The target is the type I-MYXAN CRISPR-associated protein Cas6/Cmx6 from an unclassified Nostoc, possibly just one domain of it.

Target sequence: MDLIFNLIGETVPLDHGHELFSAIAHFEPELHKLNTVGIHTIVGIPKEGVIQLTKNSRLRIRLPVDQVRLVYPLAGKSLKIGKHTIRLGIPEIYLLEPAERLRSRIVIIQGYQEPGC

Starting antibody Fv, with heavy (HC) and light (LC) chains each numbered sequentially: VH: DVQLQESGPSLVKPSQTLSLTCSVTGDSISGDSWSWIRKFPGNRLEYMGYVSISGNAYYNPSLKSRISITRDTSKNQYYLDLNSVTTEDTATYYCANRDLEYWGQGTLVTVSA VL: DIVLTQSPATLSVTPGNSVSLSCRASQSVYDNLHWYQQKSHESPRLLIKYASRRMSGIPSRFSGSGSGTDFTLSINSVETEDFGMYFCQQDLSDPDTFGGGTKLEIK

Computed backbone of the complex, before any changes:
């Protein structure tokens, strides 16, 4: 399933995949032990050294239904991603089709999925 | 309980500026992003742009040189200005929230000499 | 811009029958594809969010499916109140784009 958080903030680093995972894992260290959690890179407008966030910028976390409790508490939290700070809204919950679940376990959107720690 | 209402002129002459107001009730506009969308004759929808939580604007590149979107948080209103209009700008104009879940009623603006 | 192509342009149906409306994206939008209904003289109404999540208050005869580039809105046992325009919309990337619409009309 996917948890999809709206973002409040201005920018993230242009290459933010590792720092994004680390920021999330700060709130839920169990994520370092899991190989079933996918964190999509944040989409926005590339500028010099940063990505400018837009209303369509989201944090999407793909995980098994029984692990949602590890990530849902991120709602309302602020994440430090390098020198940038973003705030998470209330997430939308999306259940995957069976074919989507197979694809999502091997697909990295925008180039990066942090390996299971 | 969030409600949006467009207001402004229904007739604008070519080369003038189309100016619309969206009044929002039931929530503060400072907590979200707010959009303008238009629907042309023939049922084609176009996303025009938004004003962000921080008060910055994003514009569809197709309109970038002609469009301005601003807000006044003290009035709980946000605005559309579209410069140098032509008859091709005749459309129903909608305001909407970030996720396009709440829409105003729409206002038909006709551009005619 | 991501182009959304809806088909058919018009769909004539007798109430009680079931229909499927297609939306195809020019590139993957994952599940950032949403469905709207617009009846005459009304504003668009969000039916389905994220390809398959039915909004609160939307009848269960409406369902959405698909991901990536190929999406379907299904209406089981069409009722007379369902006639009108249907649009898909993507918000994966800026700007948001809409499909050209499908008109659902009485046969």
């Amino acid at each position: 399933m996917d948890l999809i958080f709206n973002l409040i903030g201005e920018t993230v680093p242009l290459d933010h995949g590792h720092e994004l995972f680390s920021a999330i894992a700060h709130f839920e260290p169990e994520l370092h032990k899991l190989n079933t959690v996918g964190i999509h890179t944040i989409v926005g407008i590339p500028k010099e050294g940063v990505i400018q966030l837009t209303k369509n910028s989201r944090l999407r976390i793909r995980l098994p239904v029984d692990q949602v409790r590890l990530v849902y508490p991120l709602a309302g939290k602020s994440l430090k991603i390098g020198k940038h700070t973003i705030r998470l809204g209330i997430p939308e919950i999306y259940l995957l089709e069976p074919a989507e679940r197979l694809r999502s376990r091997i697909v990295i959107i925008q180039g990066y999925q942090e390996p299971g720690c | 309980d969030v409600q949006l209402q467009e207001s402004g002129p229904s007739l604008v002459k070519p080369s003038q500026t189309l100016s619309l107001t969206c009044s929002v009730t039931g929530d503060s506009i400072s907590g979200d992003s707010w959009s303008w969308i238009r629907k042309f004759p023939g049922n084609r929808l176009e996303y025009m742009g938004y004003v962000s939580i921080s008060g910055n604007a994003y514009y569809n590149p197709s309109l970038k040189s002609r469009i301005s979107i601003t807000r006044d948080t003290s009035k709980n209103q946000y605005y559309l200005d579209l410069n140098s209009v032509t008859t091709e700008d005749t459309a129903t104009y909608y305001c909407a929230n970030r996720d396009l879940e709440y829409w105003g009623q729409g206002t038909l603006v006709t551009v005619s000499a | 811009d991501i182009v959304l192509t809806q088909s058919p342009a018009t769909l004539s149906v007798t109430p009680g029958n079931s229909v499927s409306l297609s939306c195809r994206a020019s590139q993957s939008v994952y599940d950032n594809l949403h469905w709207y209904q617009q009846k005459s003289h009304e504003s668009p109404r969000l039916l389905i969010k994220y390809a398959s999540r039915r909004m609160s208050g939307i009848p269960s005869r409406f369902s959405g499916s698909g991901s990536g580039t190929d999406f379907t809105l299904s209406i089981n046992s069409v009722e007379t109140e369902d006639f009108g325009m249907y649009f898909c919309q993507q918000d994966l990337s800026d700007p948001d784009t809409f499909g050209g619409g499908t008109k659902l009309e009485i046969k």

All structures and binding effects here come from a model and its scoring of the interface, with nothing measured.

What happens when HC S54V in CDR-H2 is paired with HC R98K in CDR-H3? The mutant is predicted to bind worse than the start. HC S54 hydrogen-bonds to target E10, which valine's side chain cannot do. HC R98 rests against target N6 and K55 and hydrogen-bonds to the K55 backbone. The model cannot place the mutant reliably, and neither swap can be singled out.

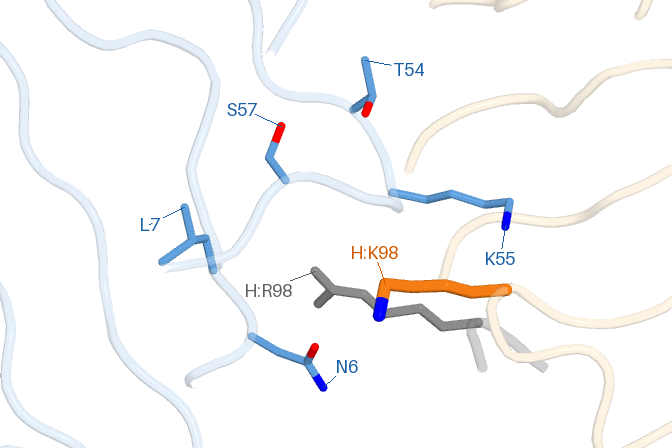
HC R98K near target N6, T54 and K55, with the old side chain gray, the new one orange and target residues blue. Only one of the repeated predictions is pictured each time, with dashes for its possible hydrogen bonds; the discussion ignores those that don't recur across predictions.

How does LC D31N, in CDR-L1, fare alone? Predicted affinity falls sharply, and the start remains the current lead. LC D31 forms a salt bridge with target R60 and lies against Y94, but also sits near the like-charged D2. Asparagine gives up both attraction and repulsion. With no dependable structure, we can only infer that the attraction matters more in this setting.

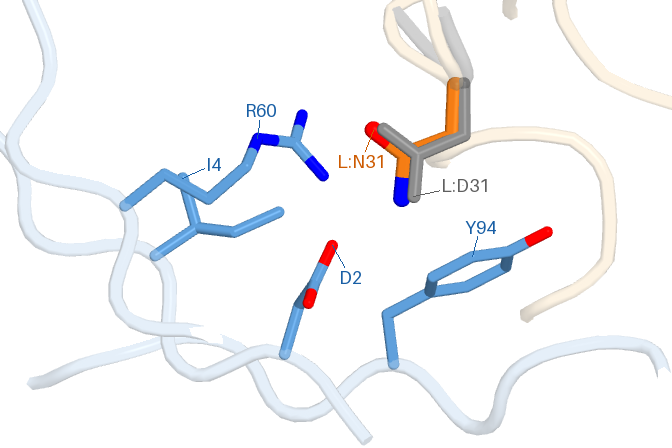
LC D31N overlaid on the earlier pose, with target D2, R60 and Y94.

What about LC Y30H in CDR-L1 with LC D94E in CDR-L3? Predicted binding is much weaker. LC Y30 has no consistent target contact, whereas LC D94 nestles against target T54 and N56, hydrogen-bonding to both. Glutamate keeps the charge and adds length, but the mutant's placement is uncertain and the contacts do not reveal which swap costs more.

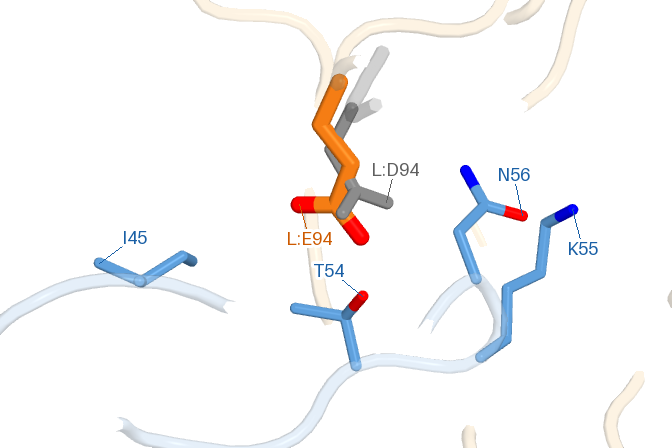
LC D94E overlaid on the earlier pose, with target T54, K55 and N56.

What follows from HC N56W in CDR-H2 plus LC D96E in CDR-L3? The pair is computed to be strongly unfavorable. HC N56 only grazes target E10, while LC D96 forms a salt bridge with target K55 and a hydrogen bond to target N56. No trustworthy pose emerges. Tryptophan's bulk could be responsible, as could moving the carboxylate away from its partners.

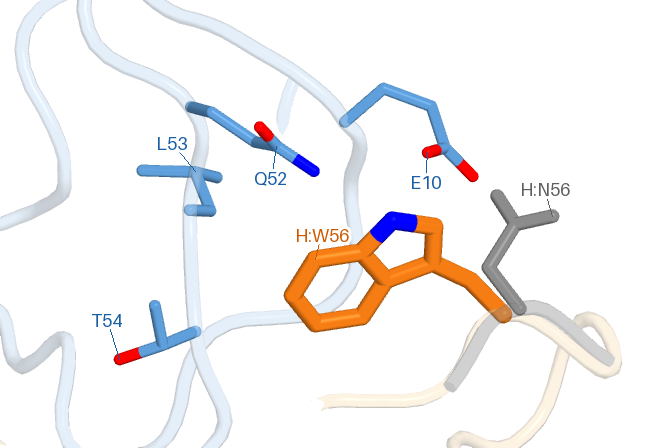
HC N56W overlaid on the earlier pose, with target E10, Q52 and T54.

How does the CDR-H2 swap HC Y50E compare with the current lead? It is inferior by the score. The tyrosine lies against target T54 and K55 and hydrogen-bonds to the K55 backbone. Glutamate might attract that lysine, but it offers neither a ring nor a hydroxyl donor, a plausible reason why the model finds no convincing arrangement.

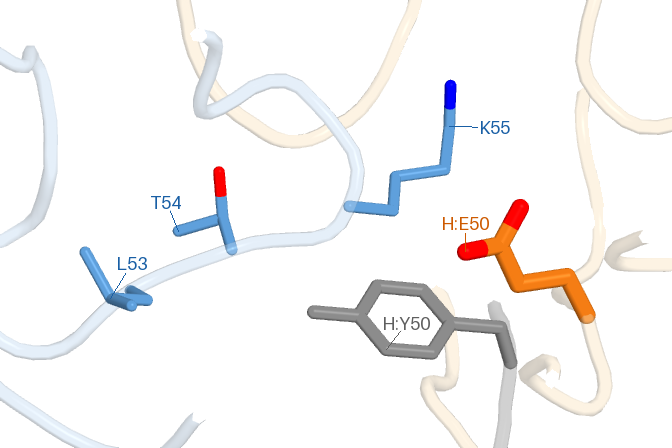
HC Y50E beside target L53, T54 and K55.

And HC Y50W, together with LC S52H in CDR-L2? This mutant is predicted to bind far worse, and its position on the target is unresolved. Tryptophan is aromatic but larger, and lacks the hydroxyl that can reach the target K55 backbone. LC S52 merely brushes target Y94. Both replacements of HC Y50 fit a preference for tyrosine, though the histidine may contribute here.

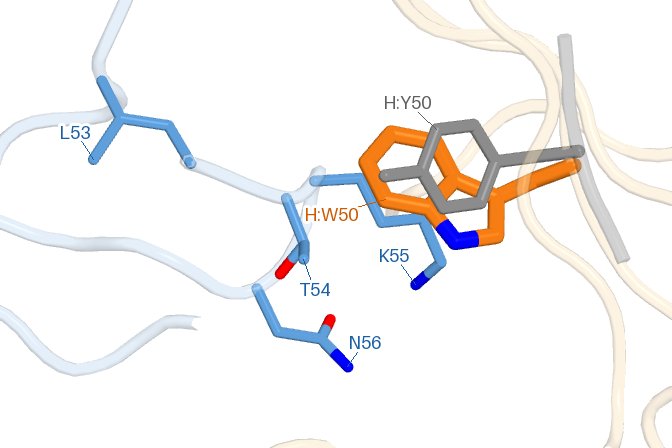
HC Y50W overlaid on the earlier pose, with target T54, K55 and N56.

What does HC D99E do in CDR-H3? Predicted affinity drops steeply. The aspartate makes only glancing contact with target N6 and R58, so its contacts do not explain the loss, and the mutant has no reliable pose. Perhaps the shorter side chain helps shape the loop.

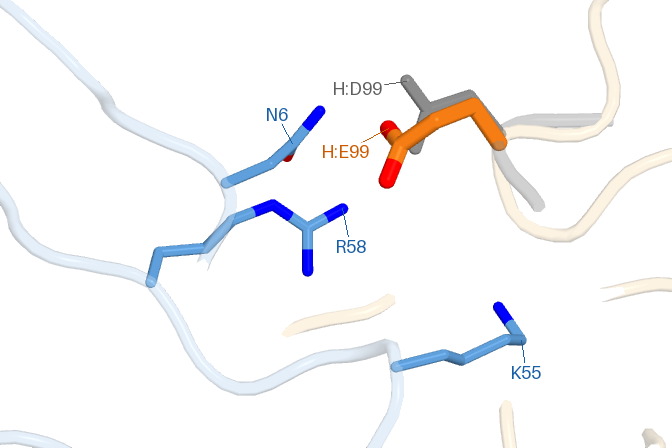
HC D99E overlaid on the earlier pose, with target N6, K55 and R58.

What if HC R98K is combined with LC D31N? The mutant is predicted to bind better and becomes the current lead. HC K98 stays against target K55 but loses the backbone hydrogen bond and the contact with N6. LC N31 remains against target Y94, without the R60 salt bridge or the repulsion from D2.

The pose also shifts. Framework residue LC S67 now meets target Y94, LC K49 loses its salt bridge to target E92, and LC Y50 lets go of target I4 and R58. These mostly lost contacts do not explain the gain. Since LC D31N alone is strongly unfavorable by the score, its effect evidently depends on context, perhaps on the shifted pose.

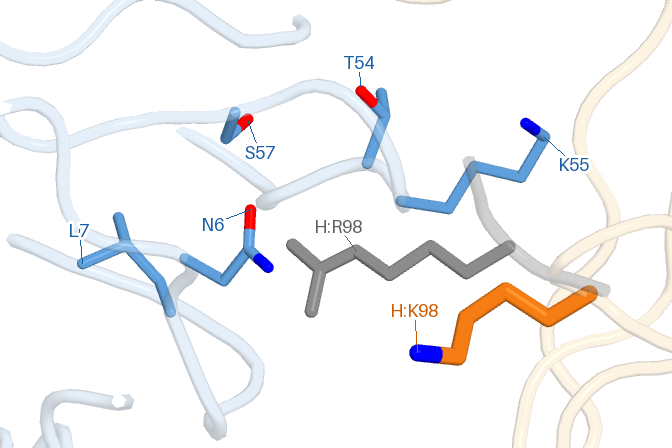
HC R98K beside target N6, T54 and K55.

From this lead, what comes of HC S54E with LC D91L in CDR-L3? Predicted binding is far weaker, with no credible pose. HC E54 would put a negative charge where serine hydrogen-bonds to the acidic target E10. LC D91 holds target R58 through a salt bridge and a backbone hydrogen bond, and leucine cannot supply the charge. Either change could account for the result.

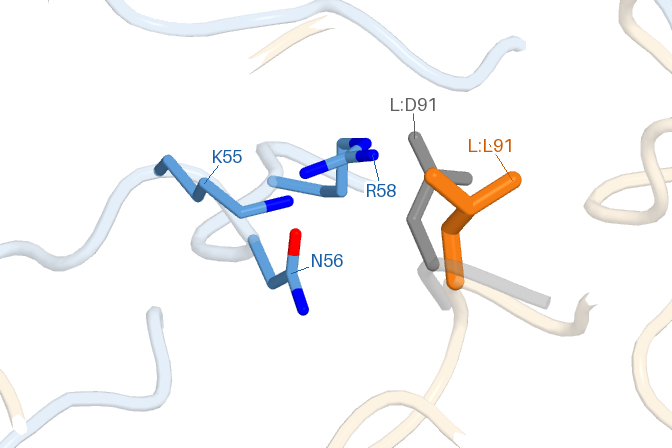
LC D91L overlaid on the earlier pose, with target K55, N56 and R58.

How do the neighboring CDR-L3 swaps LC S93G and LC D94E perform? Together they are computed to be unfavorable. Where LC S93 hardly reaches target N56, glycine makes a backbone hydrogen bond to it. LC E94 preserves aspartate's packing and hydrogen bonds with target T54 and N56, and HC Y58 gains contacts with target Q52, L53 and T54. The richer interface leaves the decline unexplained, though added loop flexibility could carry a cost.

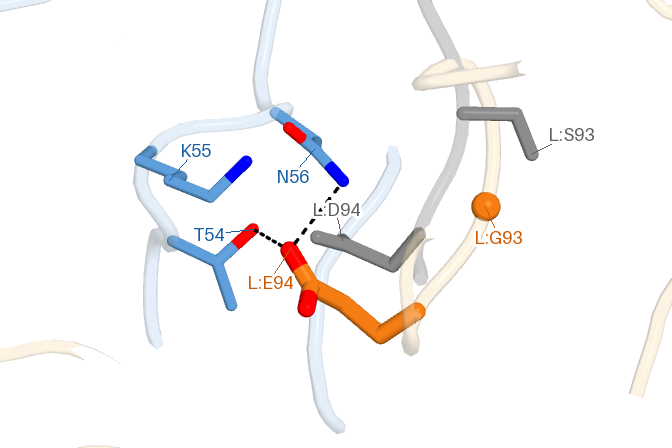
LC S93G and LC D94E beside target T54, K55 and N56.

What does HC S54V do by itself to the current lead? Predicted affinity falls a long way, and the model cannot settle on a pose. Valine replaces the hydroxyl bonded to target E10 with a branched, nonpolar group. This isolated swap, along with the earlier valine and glutamate mutants, suggests that E10 favors a small hydrogen-bond donor.

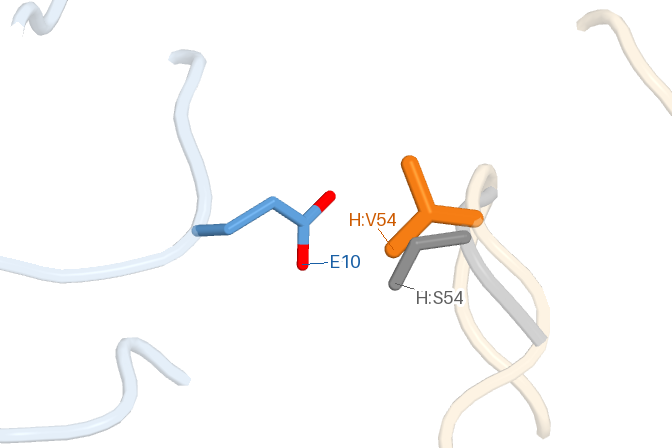
HC S54V overlaid on the earlier pose, with target E10.

What is the effect of HC N56I with LC D96E? The mutant is much inferior by the score and cannot be placed with confidence. Isoleucine replaces a polar residue at the fringe of target E10, and glutamate again lengthens the partner of target K55 and N56. The shared swap casts suspicion on LC D96E, but both mutants also lose HC N56.

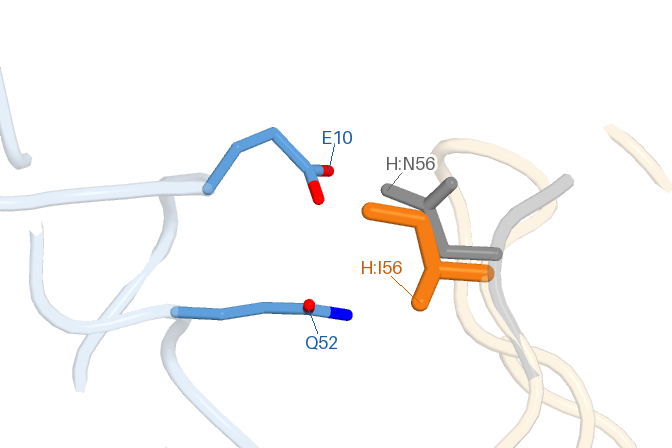
HC N56I overlaid on the earlier pose, with target E10 and Q52.

Where does LC Y30S, joined by LC L92V in CDR-L3, leave things? It is predicted to bind much worse. In the current lead, LC Y30 leans on target Y94, while LC L92 just skims target N56 and R60. Both swaps shrink side chains, and the resulting pose is uncertain. Losing the aromatic contact is a plausible cause, though it is not isolated.

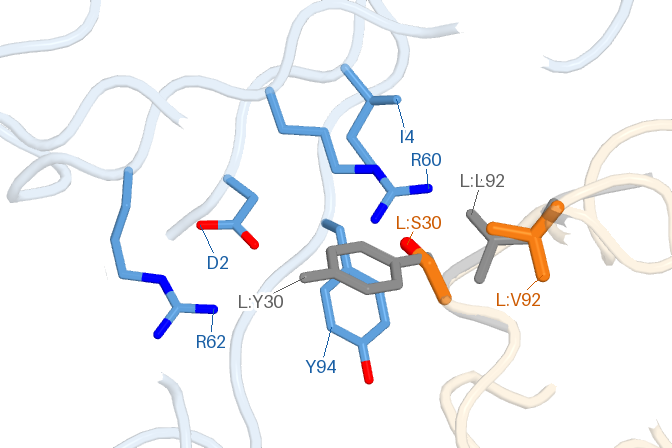
LC Y30S and LC L92V overlaid on the earlier pose, with target I4, R60 and Y94.

What about LC N32S in CDR-L1 with LC L92I? Predicted binding is stronger, and this mutant takes over as the current lead. LC position 32 has only marginal contact with target R58 before and after. LC I92 now packs against R58, in place of leucine's faint contacts with target N56 and R60. Isoleucine may suit arginine's hydrocarbon stem, but the serine could share the credit.

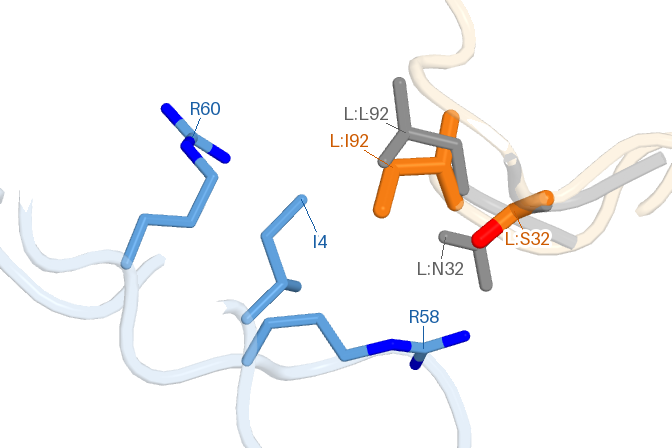
LC L92I and LC N32S beside target I4, R58 and R60.

How does HC S33T, in CDR-H1, affect this lead? The swap is computed to be favorable and is kept. Neither serine nor threonine touches the target consistently, so contacts do not explain the gain. The extra methyl group may steady the antibody's own loops.

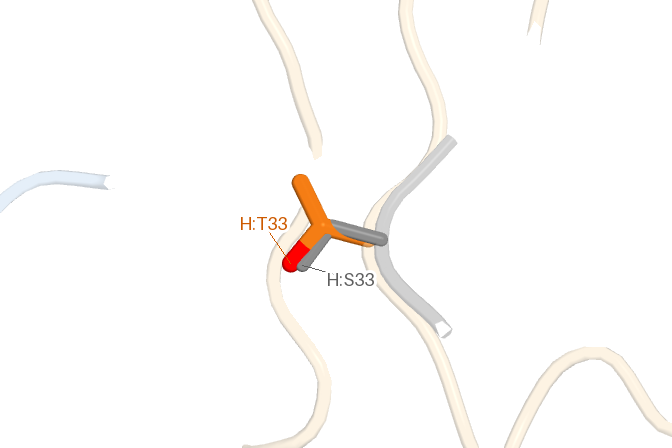
HC S33T, with no target residue close enough to be drawn.

The best design overall carries HC S33T and R98K with LC D31N, N32S and L92I. It has a confidently modelled interface and is predicted to bind far better than the start.

Its sequence: VH: DVQLQESGPSLVKPSQTLSLTCSVTGDSISGDTWSWIRKFPGNRLEYMGYVSISGNAYYNPSLKSRISITRDTSKNQYYLDLNSVTTEDTATYYCANKDLEYWGQGTLVTVSA VL: DIVLTQSPATLSVTPGNSVSLSCRASQSVYNSLHWYQQKSHESPRLLIKYASRRMSGIPSRFSGSGSGTDFTLSINSVETEDFGMYFCQQDISDPDTFGGGTKLEIK

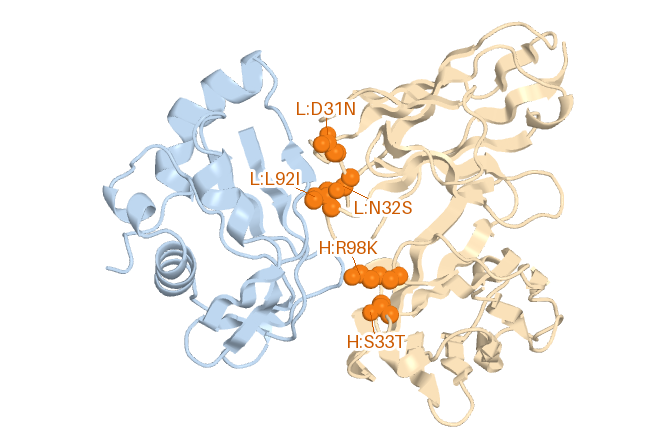
The whole final complex, with the target pale blue, the binder pale orange and side chains that differ from the start as orange spheres.

The predictions favor a binder that surrounds target T54 to R58 with short acids and well-fitted packing. LC D94 hydrogen-bonds to target T54 and N56, LC D96 pairs with target K55, and LC D91 pairs with target R58, which LC I92 also packs against. HC Y47, Y50 and K98 flank target K55, with HC Y50 bonding to its backbone. Nearby, HC Y58 covers target I45, and the small hydroxyl of HC S54 serves target E10.

On the adjoining strands, the favored design uses aromatic and polar side chains. LC Y30 lies across target I4, R60 and Y94 and hydrogen-bonds to R60, while LC N31 bonds to the target I93 backbone. LC Y50 and the positive LC R53 engage target E92.

The predictions argue against valine at HC 54, glutamate at HC 50 or 99, and LC D31N without HC R98K. They also discourage lengthening LC D94 or D96, removing the charge of LC D91, and replacing LC Y30 or HC N56, although that evidence comes only from paired swaps.